Mutating a minibinder against coactosin-like protein

The starting design was a 73-residue minibinder with two helices set against its target, coactosin-like protein from Plakobranchidae. All structures and binding effects described here were predicted by computation, and none was measured.

Target sequence: MPTTVDKDAISPLYEAVRDDGNELTWLTVRRDGGDLVVDSSGTEYDEFLACLKEDECRFGYVRVTTGDEMSKRAKFAFITWSAPSAGALKRAQLSVDKTALKNVIKSFAVELLTDDKADLSLENVSALVRKAGGANYGTG

Starting binder sequence: NLHASDFSKEELKELEKMLDKTVKRLDKTDLIITEKEKEKDPSEETEKEIEEYKKIAAPLRAFIYFLMRILQN

This is the structural model for those sequences.
Amino acid sequence: MPTTVDKDAISPLYEAVRDDGNELTWLTVRRDGGDLVVDSSGTEYDEFLACLKEDECRFGYVRVTTGDEMSKRAKFAFITWSAPSAGALKRAQLSVDKTALKNVIKSFAVELLTDDKADLSLENVSALVRKAGGANYGTG
Amino acid sequence: NLHASDFSKEELKELEKMLDKTVKRLDKTDLIITEKEKEKDPSEETEKEIEEYKKIAAPLRAFIYFLMRILQN
């Protein structure tokens, strides 16, 4: 199944999430027919988690602020939500769709593929982006 | 062209297992490509490795599409 990406809708939201002056901190993408389309966007991490349904796969792109009092910076995570009740066909489609979406959502510090919301706690995602950033400034 | 009706229930389950295994191989390959593409000022060796992994990923993707067509009756 070829994947088409709605770049005209997704690209502006991706750039908004990356923009320090914009309040958006996340977006989600879903499949609609043969297309990857915007699902939702927002400013609160718990609302992002609420978009991840037990029976529908999603992609997420999230802004996470990391660092200590001496150095704070935004980092970004690309999230592939493999819905727990999705069957083999949906899991396969998700993996081939991921490549197409990465041609539009190109910049991120970490990538996670998971079927468990516990892996996506803000604490866990924050720890992963700090580790991928290489350095932990401040305490050492 | 092969269709799901050409296979027994047991054979269809084996095709689904093969699909899941192939998807896991593609996911691992794509992760390696993604991590190597993040490297600032990549060496010629890194660029060659990226292309080699892309050559591995392409047939995996094609086989995934083949199995999906069979299973999507």
């Amino acid at each position: 199944m070829p994947t088409t990406v709605d770049k005209d809708a997704i690209s502006p939201l991706y750039e908004a999430v990356r923009d320090d002056g914009n309040e958006l901190t996340w977006l989600t993408v879903r499949r609609d027919g043969g297309d990857l389309v915007v699902d939702s966007s927002g400013t609160e991490y718990d609302e992002f988690l609420a978009c991840l349904k037990e029976d529908e796969c999603r992609f997420g792109y999230v802004r996470v602020t990391t660092g200590d009092e001496m150095s704070k910076r935004a980092k970004f995570a690309f999230i592939t939500w493999s819905a727990p009740s999705a069957g083999a066909l949906k899991r396969a489609q998700l993996s081939v769709d991921k490549t197409a979406l990465k041609n539009v959502i190109k910049s991120f510090a970490v990538e996670l593929l998971t079927d468990d919301k516990a892996d996506l706690s803000l604490e866990n995602v924050s720890a992963l982006v700090r580790k991928a950033g290489g350095a932990n400034y401040g305490t050492g | 062209n092969l269709h799901a009706s050409d296979f027994s229930k047991e054979e269809l389950k084996e095709l689904e297992k093969m699909l899941d295994k192939t998807v896991k191989r593609l996911d691992k390959t794509d992760l390696i490509i993604t991590e190597k593409e993040k490297e600032k000022d990549p060496s010629e060796e890194t660029e060659k490795e990226i292309e080699e992994y892309k050559k591995i990923a392409a047939p995996l993707r094609a086989f995934i599409y083949f199995l999906m067509r069979i299973l999507q009756n």

Binder helix 1 ran along a target helix. Its L19 and V23 lay against the nonpolar patch formed by target A88, L89 and A92, while D20 and D27 made salt bridges with target R91 and K98. Farther along, binder D30 and T34 hydrogen-bonded to target T99 and K102, and binder K38 reached the target loop at F108 and A109. Helix 2 covered target M1, L89, A92, Q93 and V96. Below, mutated residues always belong to the binder and their contact partners to the target.

1. The first variant combined D27A, K38R and R61E. D27 had bonded to target S95 and K98, K38 had touched F108 and A109, and R61 had rested on V96. The variant ranked far below the starting design, which remained the running best. R38 and E61 kept similar partners, but A27 made no lasting contact. Losing the aspartate's hydrogen bond and salt bridge was a plausible cause, though not an isolated one.

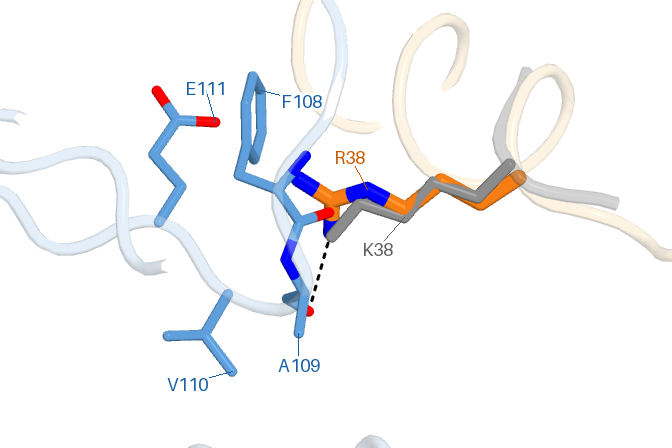
Binder K38R beside target F108 and A109, with the old side chain gray, the new one orange and target residues blue. Each close-up shows one of several predicted models, with close polar atoms joined by dashes; the text goes by what most predictions agree on, which may be fewer bonds.

2. H3K, L26K, K38Y and K40E came next. Loop residues H3 and K40 had lacked stable contacts, L26 had grazed target S95 and V96, and K38 had met F108 and A109. The modelled interface improved, and all four mutations entered the running best. K26 hydrogen-bonded to target S95 and T99, despite the nearby positive K98. Y38 lay against target F108, A109, A132 and G133, E40 brushed G133, and K3 stayed uninvolved. Binder D30 gained a salt bridge to K98, while T34 lost its bond to K102. Reaching the target's hydroxyl groups and covering more surface with a ring may both have helped.

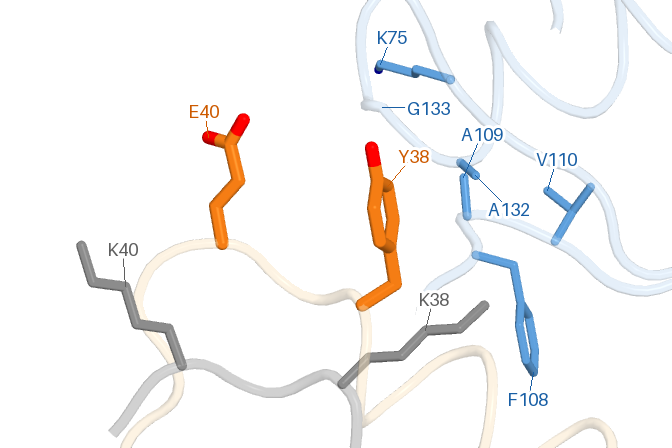
Binder K38Y and K40E near target F108, A109, A132 and G133.

3. This variant carried L19Y, D20V, T34K and I64M. L19 had covered the target's nonpolar patch, D20 had paired with R91, T34 had contacted F108, V110 and E111, and I64 had touched V96. It came out far behind in the prediction, with no reliable placement on the target. Possible reasons included a lost salt bridge, a crowded patch and a new positive charge near target K102.

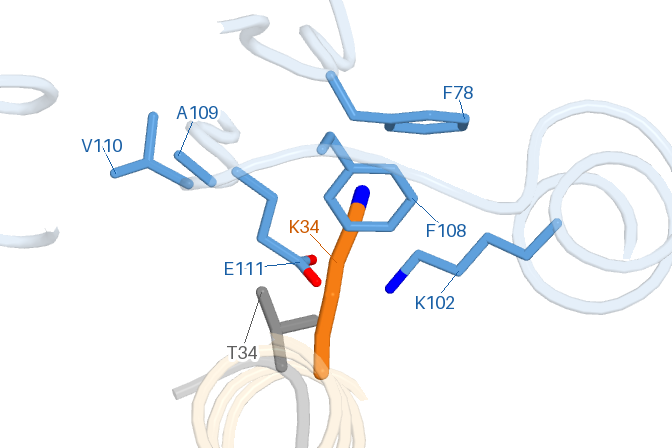
Binder T34K, overlaid on the earlier design's pose, near target K102, F108 and E111.

4. V23T, T34S and Y65N were made together. V23 had touched target A92, T34 had contacted F108, V110 and E111, and Y65 on helix 2 had leaned on M1 and V96. The result was a better predicted binder and became the running best. T23 retained A92, N65 retained V96, and S34 hydrogen-bonded to both K102 and E111. Binder L31, I64 and M68 gained contacts with target E111, A92 and V96, respectively. Smaller side chains may have let the helices settle more snugly, but no single mutation could be credited.

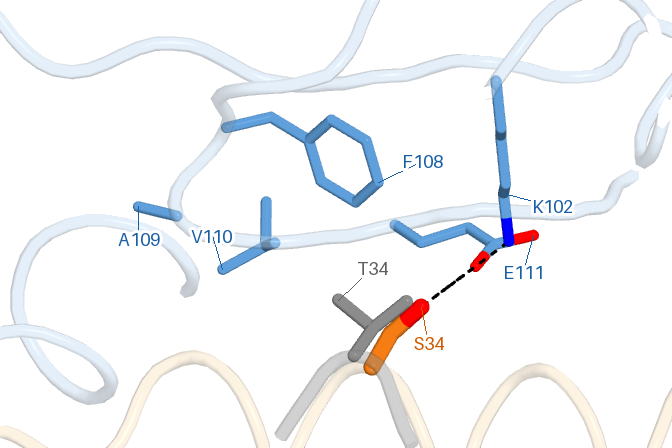
Binder T34S beside target K102, F108 and E111.

5. The next mutations were D20E, Y38V and R61Y. D20 had contacted target A88 and R91, Y38 had hydrogen-bonded to K75 while covering A109, A132 and G133, and R61 had rested on T99. Together they were predicted to be severely damaging, and the binder's position became uncertain. Valine has neither the reach nor the hydroxyl of tyrosine, which may have contributed.

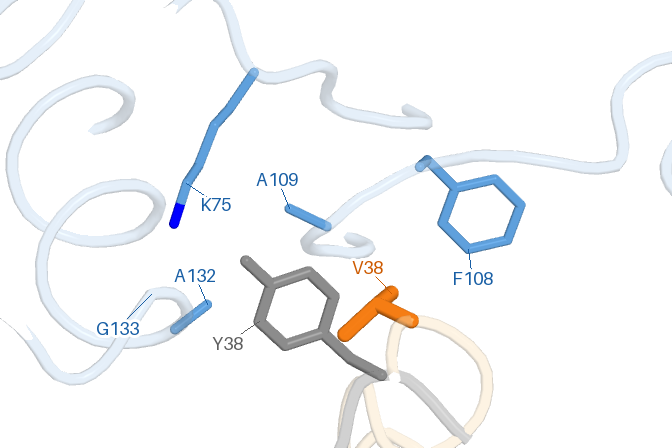
Binder Y38V, overlaid on the earlier pose, near target K75, A109, A132 and G133.

6. K26Q, D27F and L71W followed. K26 had bonded to target S95 and T99, D27 had engaged S95, K98 and L113, and L71 had touched L89. The variant ranked much lower. Q26 bonded only to S95, F27 lay against L94, S95 and L113, and W71 stayed on L89. The phenyl ring's packing apparently could not make up for a thinner network of polar bonds.

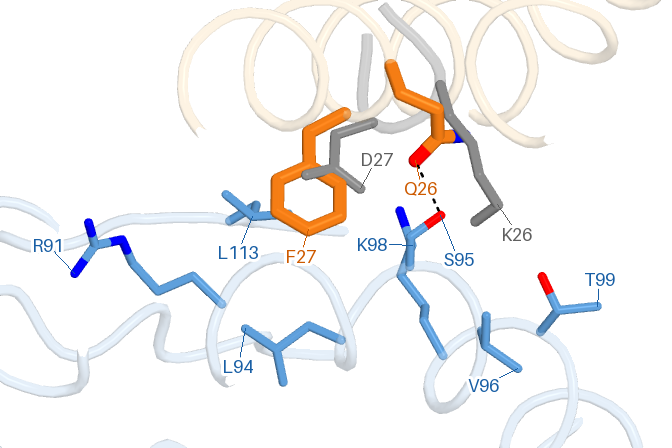
Binder D27F and K26Q among target L94, S95, K98, T99 and L113.

7. T23E, K26R and Q72N altered the partners of target A92, of S95 and T99, and of L89, respectively. The modelled interface deteriorated sharply, leaving no trustworthy pose. A charged glutamate may have fitted poorly against the small, nonpolar A92, and arginine may not have reproduced lysine's bonding geometry.

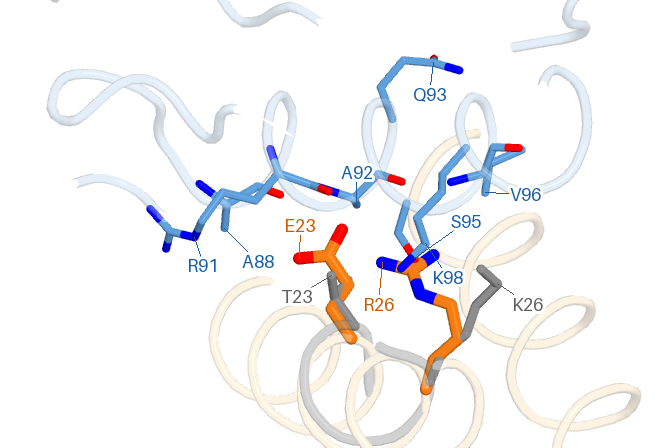
Binder K26R and T23E, overlaid on the earlier pose, near target A92, S95 and K98.

8. Another variant combined L19S, S34Q and L71Y. L19 had sat against target L89 and A92, S34 had bridged K102 and E111, and L71 had touched L89. It was a far poorer predicted binder. S19 only skimmed the nonpolar patch, Q34 bonded to K102 alone, and Y71 remained on L89. Binder L31, R61 and M68 also lost contacts. Reduced hydrophobic cover and the missing E111 bond were both plausible costs.

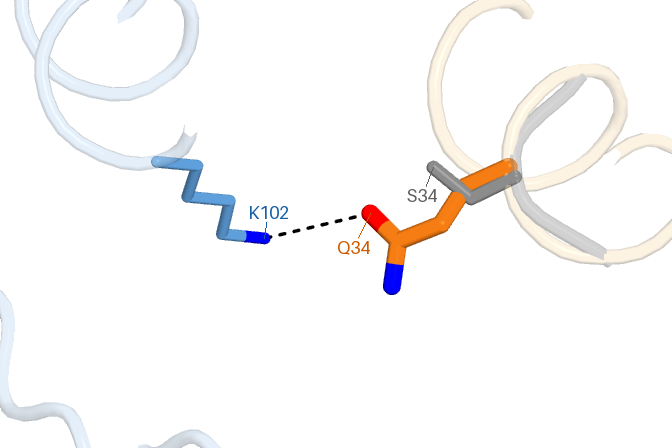
Binder S34Q beside target K102, with the old binder overlaid on the new pose.

9. L19F, D27S, Y38K and R61E were tried together. L19 had touched target L89 and A92, D27 had bonded to S95 and K98, Y38 had bonded to K75, and R61 had met T99. The variant fell far behind in the prediction and could not be placed with confidence. Serine cannot form a salt bridge, and the new lysine may have been repelled by target K75.

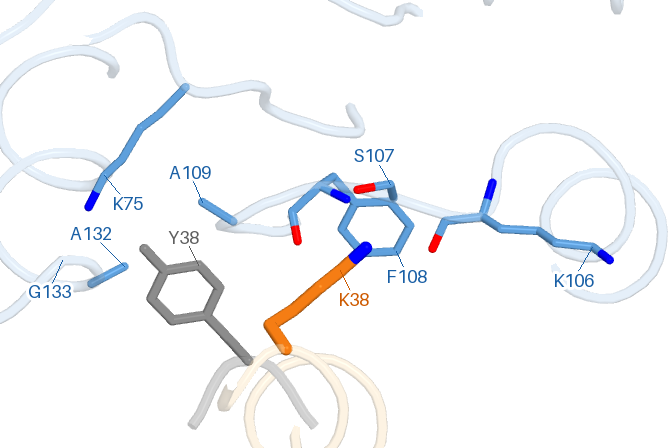
Binder Y38K, overlaid on the earlier pose, near target K75, F108 and A109.

10. D20A and D27I replaced the salt-bridge partners of target R91 and K98, while I64T changed a helix 2 residue lying on A92 and V96. The combination was predicted to be highly damaging, and no dependable pose emerged. Removing two acids opposite a positively charged stretch of the target probably spoiled the charge match.

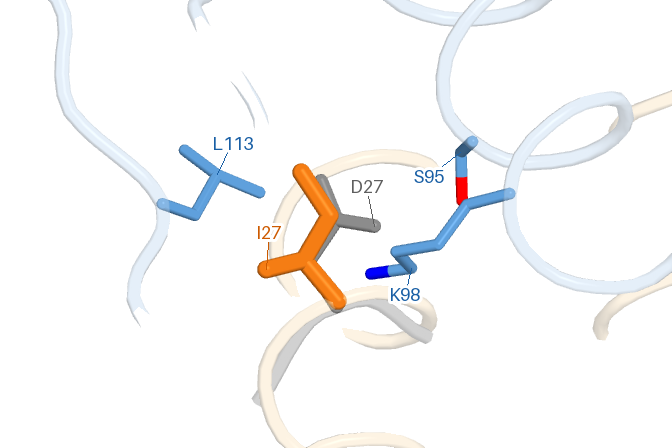
Binder D27I, overlaid on the earlier pose, near target S95, K98 and L113.

11. E16Q, L19A, D30V and Y38A all lay on helix 1. E16 had grazed target A88, L19 had covered L89 and A92, D30 had paired with K98, and Y38 had contacted K75, A109, A132 and G133. This variant ranked far lower, with its placement unresolved. The alanines likely stripped packing from both ends of the interface, while valine removed a charge from the middle.

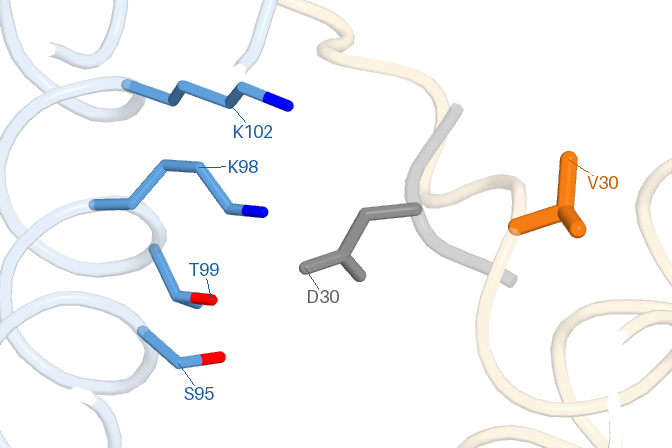
Binder D30V, overlaid on the earlier pose, near target K98, T99 and K102.

12. The next set was L19D, D30A, S34L and Q72E. L19 and Q72 had both touched target L89, D30 had paired with K98, and S34 had bonded to K102 and E111. A much poorer predicted binder resulted, without a credible pose. The chemistry seemed reversed, with acids facing a nonpolar patch and nonpolar groups facing charges.

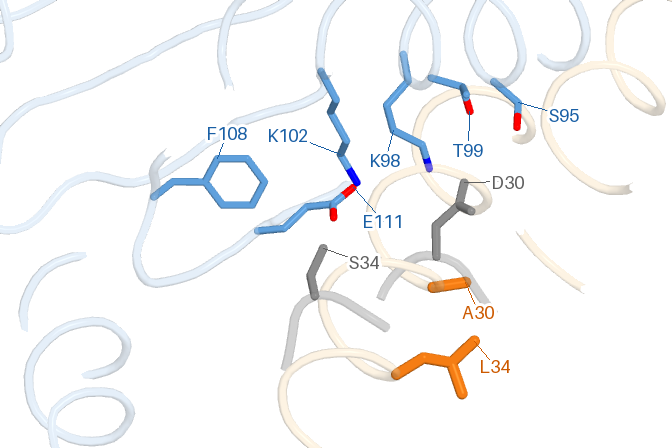
Binder D30A and S34L, overlaid on the earlier pose, near target K98, K102 and E111.

13. L19Q, K26L, D27P and R61V came together. L19 had covered target L89 and A92, K26 and D27 had shared bonds to S95, K98 and T99, and R61 had touched T99. The modelled interface deteriorated greatly, and new contacts could not be assigned. Leucine and proline cannot supply those side-chain bonds, and proline may also have distorted helix 1.

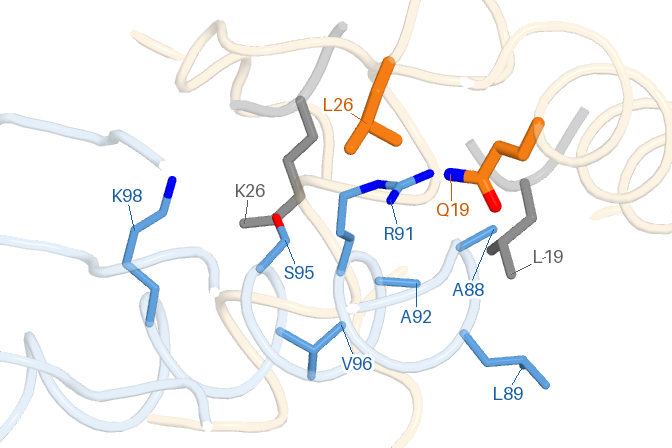
Binder K26L and L19Q, overlaid on the earlier pose, near target L89, A92 and S95.

14. L19M, D20E and K26R each preserved a side chain's chemical class. L19 had touched target L89 and A92, D20 had paired with R91, and K26 had bonded to S95 and T99. The variant came out far behind in the prediction, with no secure pose to explain why. Side-chain length and shape may have mattered as well as charge at one or more of these positions.

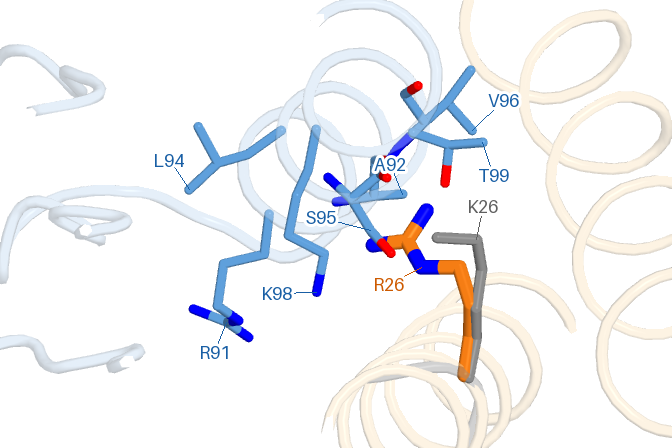
Binder K26R, overlaid on the earlier pose, near target S95, K98 and T99.

15. K26F was joined by F63L, N65Q and Q72L on helix 2. K26 had bonded to target S95 and T99, F63 had lacked a stable partner, N65 had touched V96, and Q72 had touched L89. The variant ranked lower. F26 rested on S95 without hydrogen bonds, L63 stayed uninvolved, Q65 only brushed V96, and L72 met M1 and L89. Binder D30 gained a salt bridge to target K102 but also neared the negative E111, and binder I64 and M68 lost some packing. The lost bonds and packing probably outweighed the gains.

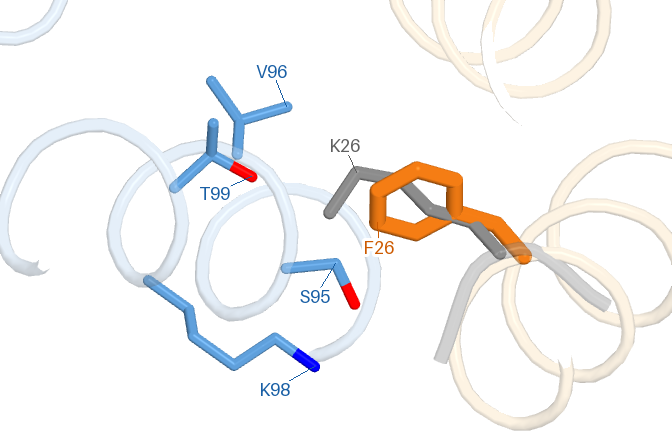
Binder K26F beside target S95, V96, K98 and T99.

16. This variant introduced T23L, K26Y, Y38D and M68H. T23 had touched target A92, K26 had bonded to S95 and T99, Y38 had bonded to K75, and M68 had spanned L89, A92, Q93 and V96. The set was predicted to be very damaging and gave no reliable arrangement. Histidine may have been too polar and rigid to replace methionine, and aspartate too small to replace tyrosine.

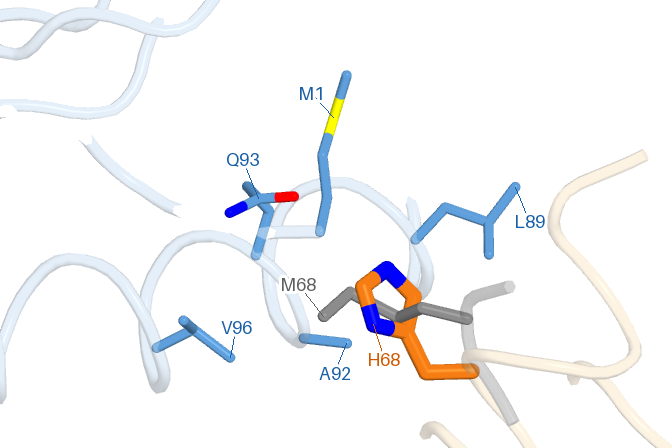
Binder M68H among target L89, A92, Q93 and V96.

17. E16S, D30S, R61M and I64P involved both helices. E16 had brushed target A88, D30 had paired with K98, R61 had touched T99, and I64 had covered A92 and V96. The variant ranked far below the running best, and its pose was uncertain. Proline could have disrupted helix 2, adding to the loss of a salt bridge.

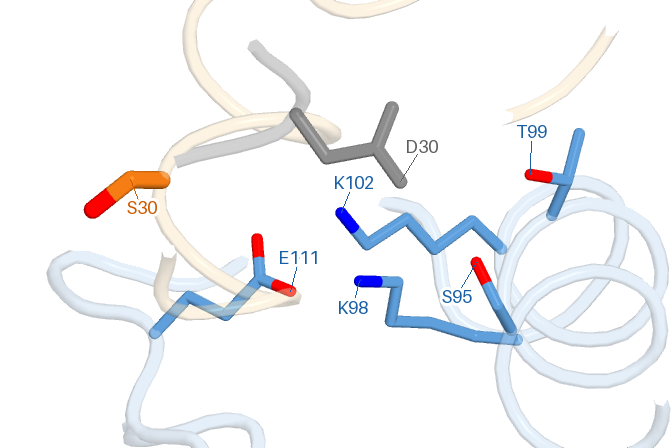
Binder D30S, overlaid on the earlier pose, near target K98, T99 and K102.

The overall best was variant 4, which carried H3K, L26K, K38Y and K40E from variant 2 along with V23T, T34S and Y65N. It was a better predicted binder than the starting design, and its interface was modelled with confidence.

Final binder sequence: NLKASDFSKEELKELEKMLDKTTKRKDKTDLIISEKEYEEDPSEETEKEIEEYKKIAAPLRAFINFLMRILQN

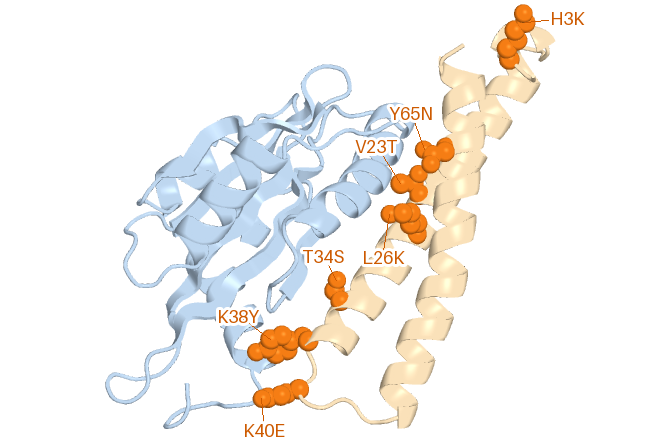
The final complex, with the target pale blue, the binder pale orange and side chains that differ from the start shown as orange spheres.

Because mutations always came in groups, the preferences of individual positions remained inferences. The predictions favored aliphatic or methionine side chains at binder L19, I64, M68 and L71 over target L89, A92 and V96, with compact T23 and N65 alongside. They also favored aspartates at binder positions 20, 27 and 30, facing target R91 and K98, and a lysine at 26 to reach target S95 and T99. Farther along helix 1, they favored a small hydroxyl side chain at 34, between target K102 and E111, and a tyrosine at 38 that bonded to target K75 and covered A109, A132 and G133.

The predictions disfavored combinations that removed those aspartates, replaced binder L19, K26 or Y38, enlarged S34, or put proline into either helix. Even a set of like-for-like substitutions ranked far lower, suggesting that a binder for this surface needs to match its shape as well as its charge.